Designing a minibinder against a DNA repair methyltransferase

The target is a methylated-DNA--protein-cysteine methyltransferase from Gammaproteobacteria, an enzyme that repairs DNA by transferring an unwanted methyl group onto one of its own cysteines. The site spans several strands, a neighbouring helical stretch and nearby loops, and the binder is a helical protein of 85 residues. Nothing here has been tested in an assay: the structures and all effects on binding are model predictions.

Target sequence: MKNQRAFQIISTPLGDMLIQSFNEKLTHCDFIEGKIYRSLHNIKKQKNYCRKTTLLTETQYQLHQYFNGELHQFDLPLAAQGTTFQQKVWQALQTITYGETRSYAEIATKIHAPGAARAVGAANGKNPLAIIVPCHRIIGSNGSLTGYAGGLDRKKALLHLEQSIAG

Starting binder: SKKKKYKKYKKELDKIIKKLRKVVKKLKDKGKANKADILIDMAYDVALYVAEEAAKGNKNMKKLFEQFMEGFQELLEEYEEIIKQ

This is the structural model for those sequences.
Amino acid sequence: MKNQRAFQIISTPLGDMLIQSFNEKLTHCDFIEGKIYRSLHNIKKQKNYCRKTTLLTETQYQLHQYFNGELHQFDLPLAAQGTTFQQKVWQALQTITYGETRSYAEIATKIHAPGAARAVGAANGKNPLAIIVPCHRIIGSNGSLTGYAGGLDRKKALLHLEQSIAG
Amino acid sequence: SKKKKYKKYKKELDKIIKKLRKVVKKLKDKGKANKADILIDMAYDVALYVAEEAAKGNKNMKKLFEQFMEGFQELLEEYEEIIKQ
């Protein structure tokens, strides 16, 4: 059972996402982009294209509930790989309450690295677990929507969804 | 053997992925690559699974592996073109 890889492609209102696990922990969750998308789209069309797992089934359920506005905090085992600094940033992102935002500088201060706002932004862009680790909830100190790897339209839509429900 | 077939697929895959990672490093030096590492990591993991299934004799997975290799080559060419600009 160790060293098992699994993946699933899910449809969302904002596009298809690929979710991936290794040894029963999530390693990746992100929107499918670019020319490689055609290959990933084609695998989705094959019946039984992946091994069903309890973890990925639960992940799909929680993401579905999130997009329906019914889930505000994910409860999933995560194993995103990254540097110690990246891990600190991603852990701090998970403390941002649904429907709220924080600045890059606020996150830098929270992880005891004041003045590292640009490095926080870089780590935010390297987040391998979009939505679940809420990199869309971090914004520029002037309110600008920068640094979201899934595109500014998706960042706006995720924030709008959360703020509409929370309000 | 299935293990030998898998190693052959993985060797081909790892060659193109190594080239892609080198090019992505150059794109990062130019500030153009925030998403590329994530895309490569995600696609590589799926391609490894597809290679494993192709090695077991699954003809659909063998065809799909070839499509992944073509997609990685196209991505490499796209990234190399961006670097030239």

Every substitution is in the binder. Each mutant is compared with the parent sequence, meaning the best design up to that point.

Q: What happens if we change leucine 64 to arginine?

A: Predicted affinity falls sharply. Leu64, in the binder's third helix, rests against the target's Ile43, and with arginine the model finds no reliable binding arrangement. A long, charged side chain is probably a poor partner for that nonpolar surface.

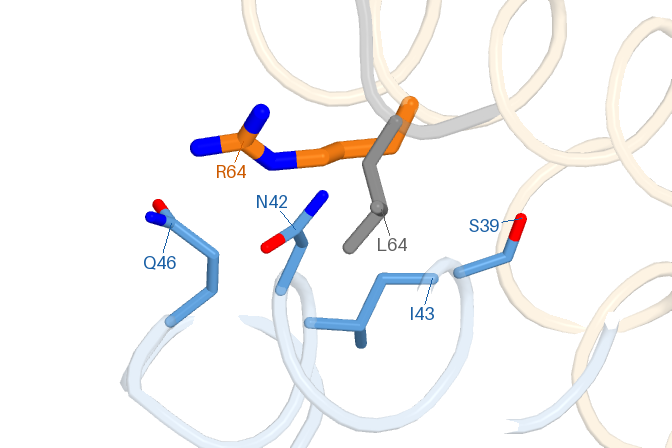
Leucine 64 to arginine near target Ser39, Asn42, Ile43 and Gln46, with the old side chain gray, the new one orange and target residues blue. Only one of the repeated predictions is pictured each time, with dashes for its possible hydrogen bonds; the text goes by what most predictions agree on, which may be fewer bonds.

Q: Further along that helix, what about glycine 71 to aspartate?

A: Predicted affinity rises, and this mutant becomes the parent sequence. Glycine only grazes the target's Ile36. Aspartate lies against target Lys35 and Ile36, forms a salt bridge with Arg38, and hydrogen bonds to the side chain and backbone of Ser39. The gain likely comes from placing a carboxylate where a positive charge and hydrogen bond donors are available.

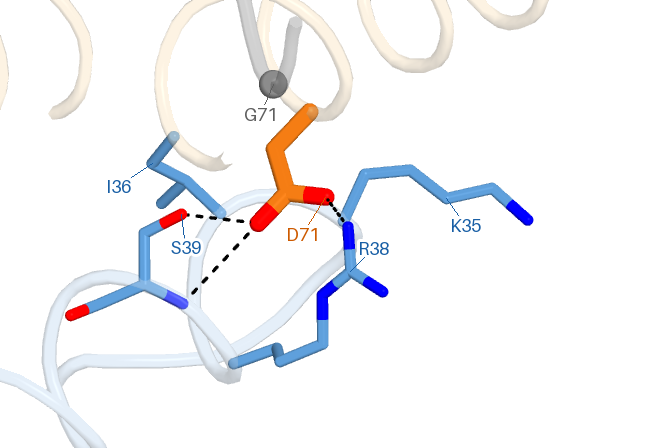
Glycine 71 to aspartate, with target Lys35, Ile36, Arg38 and Ser39.

Q: What do we get from aspartate 45 to asparagine, tyrosine 49 to phenylalanine, asparagine 58 to aspartate and leucine 75 to glutamine together?

A: We get a rise in predicted affinity, and all four are carried forward. In the second helix, Asn45 trades a salt bridge with target Arg5 for packing against it and a hydrogen bond to target Gln20. The binder's Phe49 stays against target Phe7 and Tyr49, minus the hydroxyl's hydrogen bond. Loop position 58 has no consistent contact before or after. In the third helix, Gln75 adds a hydrogen bond to the backbone of target Lys35. No single substitution can claim the credit.

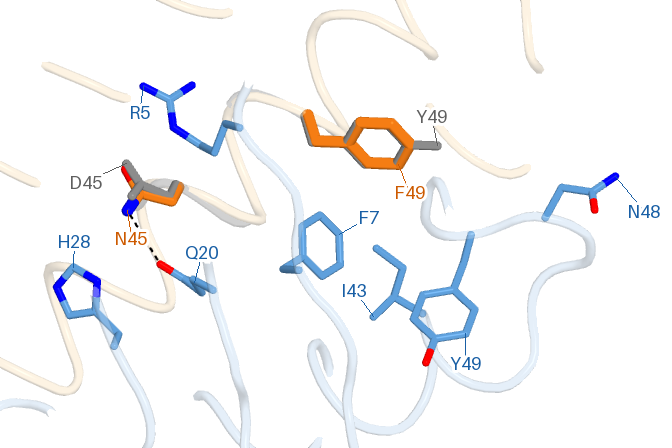
Tyrosine 49 to phenylalanine and aspartate 45 to asparagine, with target Arg5, Phe7, Gln20 and Tyr49.

Q: Suppose we combine lysine 35 to histidine, valine 46 to phenylalanine, methionine 61 to alanine and glutamate 78 to leucine?

A: The fall in predicted affinity is large. In the binder's first loop, His35 gives up lysine's salt bridge with target Asp30 and hydrogen bond to the Asn127 backbone, bonding to the Ala149 backbone instead. Phe46, in the second helix, leaves target Leu18 and reaches Ile43 and Tyr49. In the third helix, Ala61 moves from target Gln46 to Tyr49, and Leu78 loses touch with target Lys35. The lost charge pair and added bulk are both plausible causes.

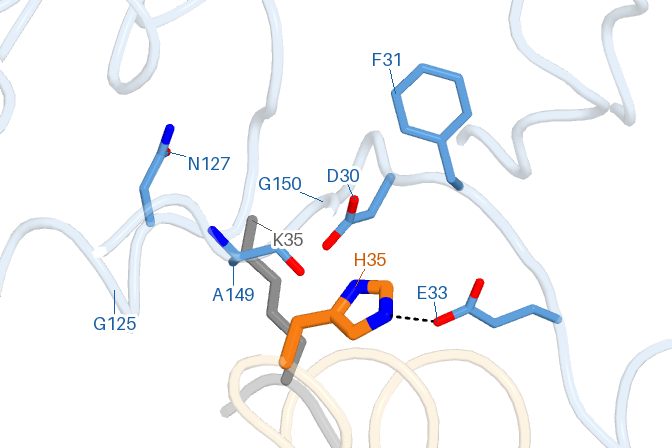
Lysine 35 to histidine, with target Asp30, Asn127 and Ala149.

Q: How does glutamine 75 to valine fare?

A: Predicted affinity drops steeply. Valine touches the target's Lys35 and Ile36, but its side chain cannot make glutamine's hydrogen bond to the Lys35 backbone. This suggests that the polar contact is worth more here than extra nonpolar packing.

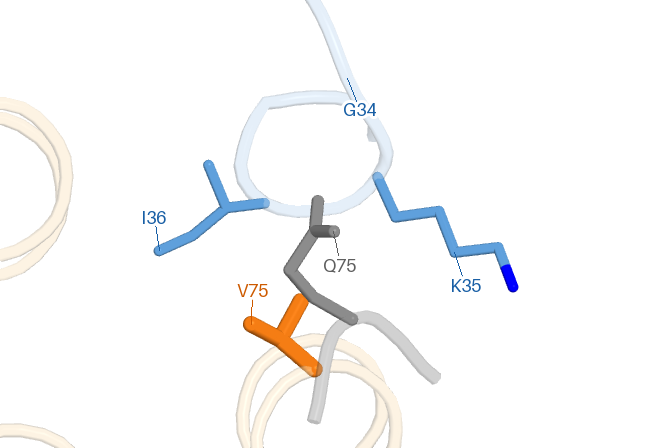
Glutamine 75 to valine, with target Gly34, Lys35 and Ile36.

Q: What follows from isoleucine 38 to leucine, aspartate 41 to proline, asparagine 60 to methionine and glutamate 78 to histidine?

A: Predicted affinity falls a long way. Leu38 keeps the contact with target Lys126 and adds Pro128, Met60 settles against target Gln46, and His78 stays beside target Lys35. Pro41 loses only a glancing contact with target His28, so the contacts explain little. Proline may disrupt the second helix, since it lacks a backbone amide hydrogen, but it is not tested alone.

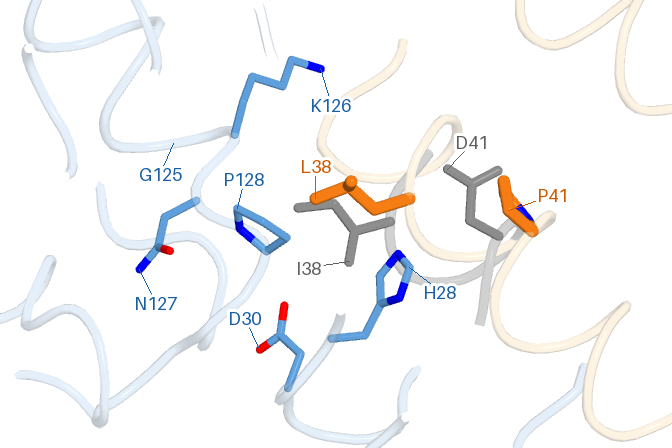
Isoleucine 38 to leucine and aspartate 41 to proline, with target His28, Lys126 and Pro128.

Q: And isoleucine 38 to glutamate, on its own?

A: Here predicted affinity falls heavily. Near the start of the second helix, isoleucine leans on target Lys126. Glutamate instead lies against target His28 and Pro128, with its negative charge close to Asp30. Repulsion is a likely contributor, and the binder's Gln67 also loses its hydrogen bonds to target Ser39 and Asn42.

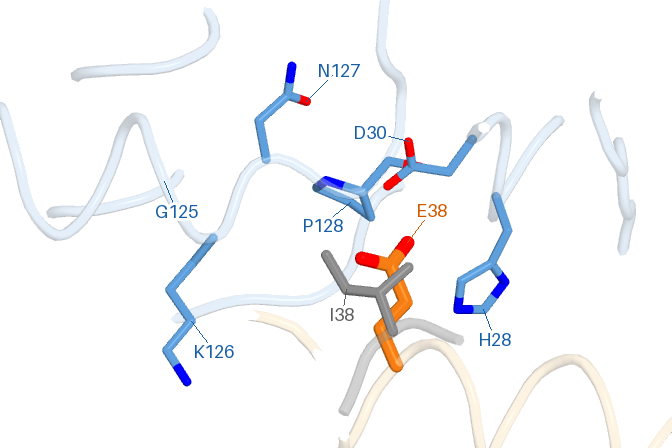
Isoleucine 38 to glutamate, with target His28, Asp30, Lys126 and Pro128.

Q: What does leucine 64 to valine do?

A: It makes predicted affinity fall. Valine touches target Gln46 in place of Ile43, and the binder's nearby Gln67 and Phe68 lose hydrogen bonds to the target helix. Being nonpolar is apparently not enough at this position: leucine's reach seems to matter too.

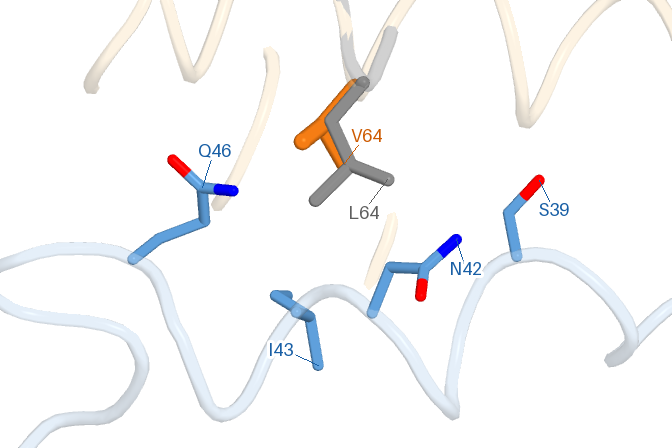
Leucine 64 to valine, with target Ser39, Asn42, Ile43 and Gln46.

Q: Now take phenylalanine 72 to arginine. Which way does it go?

A: Predicted affinity falls markedly. This third-helix residue still meets target Ile36, and arginine even adds a hydrogen bond to target Ser39. However, the binder's Gln67 loses its bonds to target Ser39 and Asn42. The aromatic ring probably covers Ile36 better than a flexible, charged chain does.

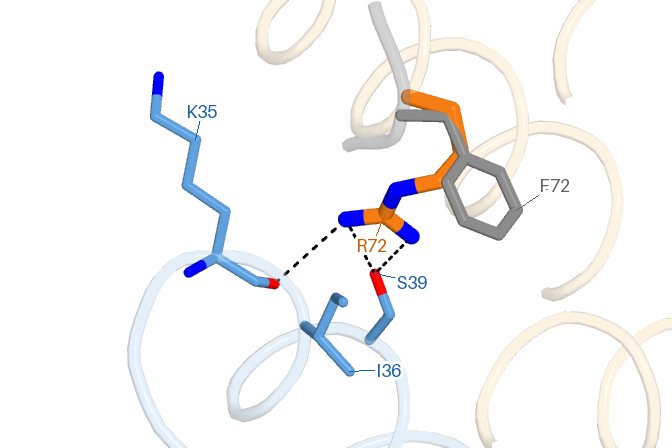
Phenylalanine 72 to arginine, with target Lys35, Ile36 and Ser39.

Q: What is the effect of valine 46 to tyrosine?

A: Predicted affinity plunges. Valine nestles among the target's Phe7, Leu18 and Leu40, whereas the tyrosine mutant cannot be placed on the target with confidence. Together with the earlier mutant containing phenylalanine here, this suggests a nonpolar patch that accommodates a small side chain better than a ring.

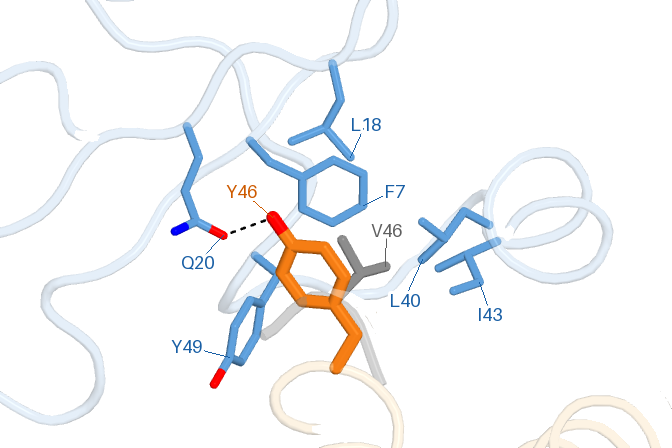
Valine 46 to tyrosine, with target Phe7, Leu18 and Leu40.

Q: How about isoleucine 38 to valine, methionine 42 to serine, aspartate 71 to arginine and glutamate 78 to methionine at once?

A: Predicted affinity is far lower, and no dependable complex emerges. In the parent sequence, Ile38 touches target Lys126, Glu78 touches target Lys35, and Met42 stretches from the second helix across target Leu18, Gln20, His28 and Asp30. Serine is probably too short to cover that surface, and arginine at 71 would face target Arg38 with a like charge. Either could hurt, but their effects cannot be separated.

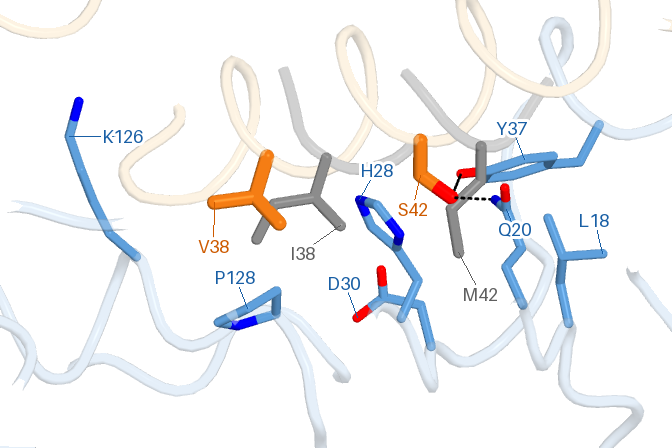
Methionine 42 to serine and isoleucine 38 to valine, with target Leu18, Gln20, His28, Asp30 and Lys126.

Q: Where does aspartate 41 to leucine take us?

A: Predicted affinity falls. Both side chains merely brush target His28, and the binder's Met61 shifts from target Gln46 to Tyr49. These contacts offer no clear explanation.

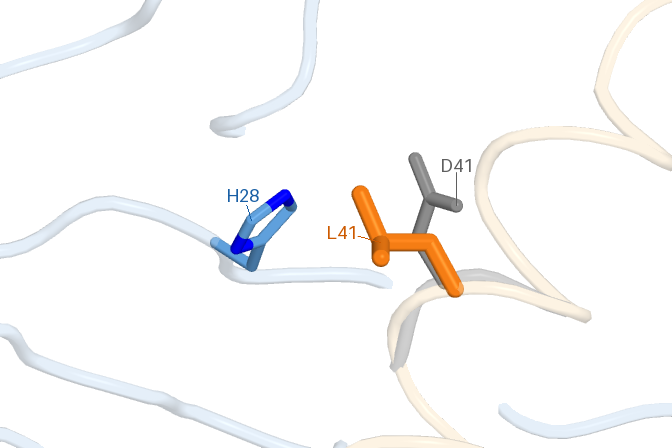
Aspartate 41 to leucine, with target His28.

Q: What if the binder's loop changes from lysine 35 to arginine?

A: Predicted affinity rises, giving a new parent sequence. Arginine keeps the salt bridge with target Asp30 and the hydrogen bond to the Asn127 backbone, while letting go of Ala149. The binder's Ile38 moves from target Lys126 onto Asp30 and Pro128. Arginine's broad, flat guanidinium group may hold the same polar partners in a more favorable geometry.

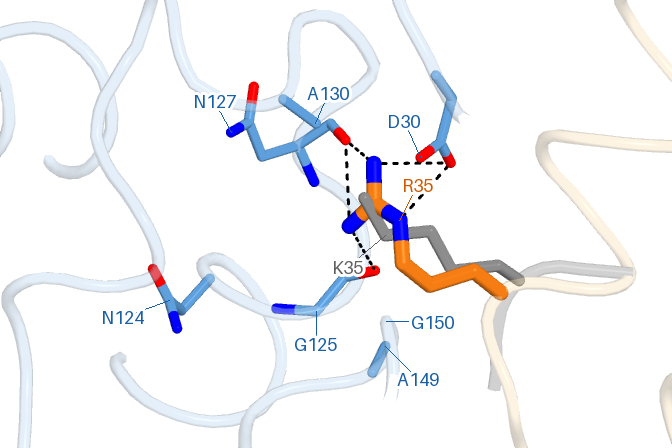
Lysine 35 to arginine, with target Asp30, Asn127 and Ala149.

Q: What comes of leucine 39 to isoleucine?

A: The result is a fall in predicted affinity. From the second helix, leucine reaches target Ile32, Glu33 and Ile36, while isoleucine retains only Ile36. The two are the same size, so branching closer to the backbone presumably fits this surface less well.

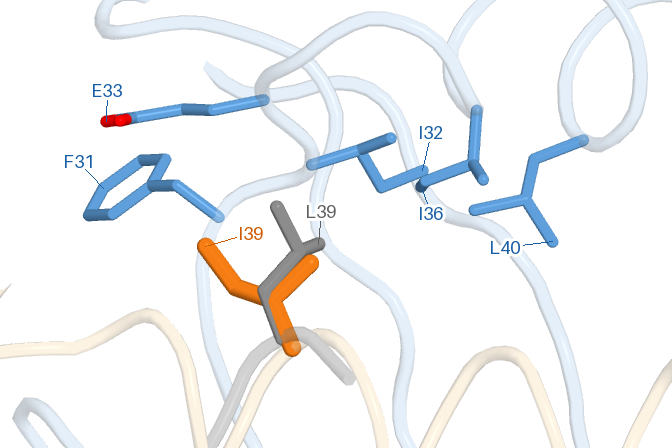
Leucine 39 to isoleucine, with target Ile32, Glu33 and Ile36.

Q: Consider arginine 35 to glutamine, methionine 42 to tyrosine, leucine 64 to lysine and phenylalanine 72 to methionine. What does the model say?

A: Predicted affinity falls substantially. The binder shifts on the target, and Gln35 turns to target His28 and Pro128, with no salt bridge to Asp30. Tyr42 lands on a different patch that includes target Phe7, Ile9 and Leu40. Lys64 and Met72 still touch target Ile43 and Ile36, respectively. The new packing apparently fails to repay the lost polar contacts, though no one substitution can be blamed.

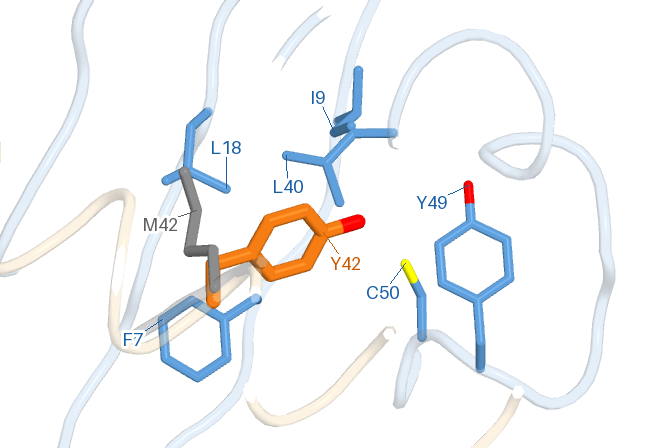
Methionine 42 to tyrosine, with the old binder laid onto the new pose and target Phe7, Ile9, Leu18, Leu40, Tyr49 and Cys50 drawn.

Q: What happens with alanine 43 to leucine, phenylalanine 49 to tyrosine, phenylalanine 68 to glutamate and aspartate 71 to glutamate?

A: Predicted affinity falls. Leu43 adds contact with target Ile36, the binder's Tyr49 bonds to the backbone of target Asn48, and Glu71 preserves aspartate's polar contacts. But where Phe68 lay against target Ser39 and Leu40, glutamate only skims Ser39 and Ile43. The binder also shifts, and its Asp37 loses a salt bridge with target Lys126. Removing the ring is a plausible cause, though it is not isolated.

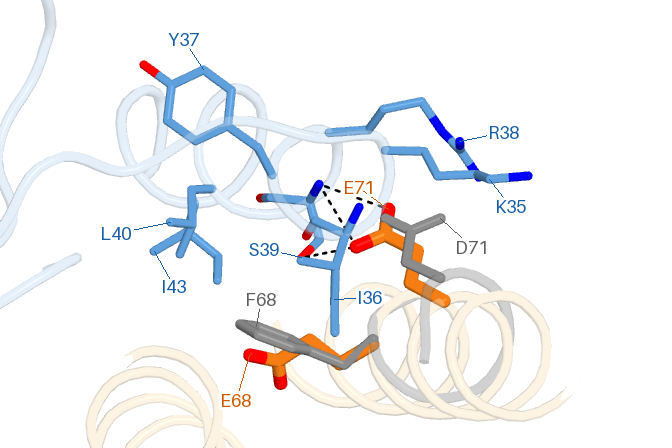
Aspartate 71 to glutamate and phenylalanine 68 to glutamate, with target Ile36, Arg38, Ser39, Leu40 and Ile43.

The best design overall is the mutant that introduced Arg35. It also carries Asn45, Phe49, Asp58, Asp71 and Gln75, and its predicted affinity is far above that of the starting binder, with a confidently modelled interface.

Final binder: SKKKKYKKYKKELDKIIKKLRKVVKKLKDKGKANRADILIDMAYNVALFVAEEAAKGDKNMKKLFEQFMEDFQEQLEEYEEIIKQ

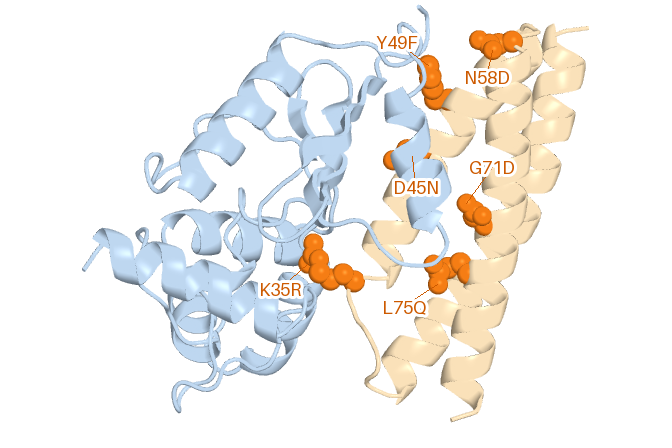
The final complex, with the target pale blue, the binder pale orange and side chains that differ from the start shown as orange spheres.

For this target, the predictions favor a closely fitted nonpolar core. That means a small valine at binder position 46 against target Phe7, Leu18 and Leu40, leucine at 39 against target Ile32 and Ile36, leucine at 64 against target Ile43, and phenylalanine at 72 against target Ile36. The binder's Met42 and Phe68 also look worth keeping, although they are only ever changed in combination.

Around that core, the predictions favor matched polar groups: arginine at binder position 35 for target Asp30, a carboxylate at 71 for target Arg38 and Ser39, and glutamine at 75 for the backbone of target Lys35. They disfavor a ring at 46, arginine at 64 or 72, glutamate at 38 beside target Asp30, leucine at 41, and side chains that branch next to the backbone at 39, 64 or 75.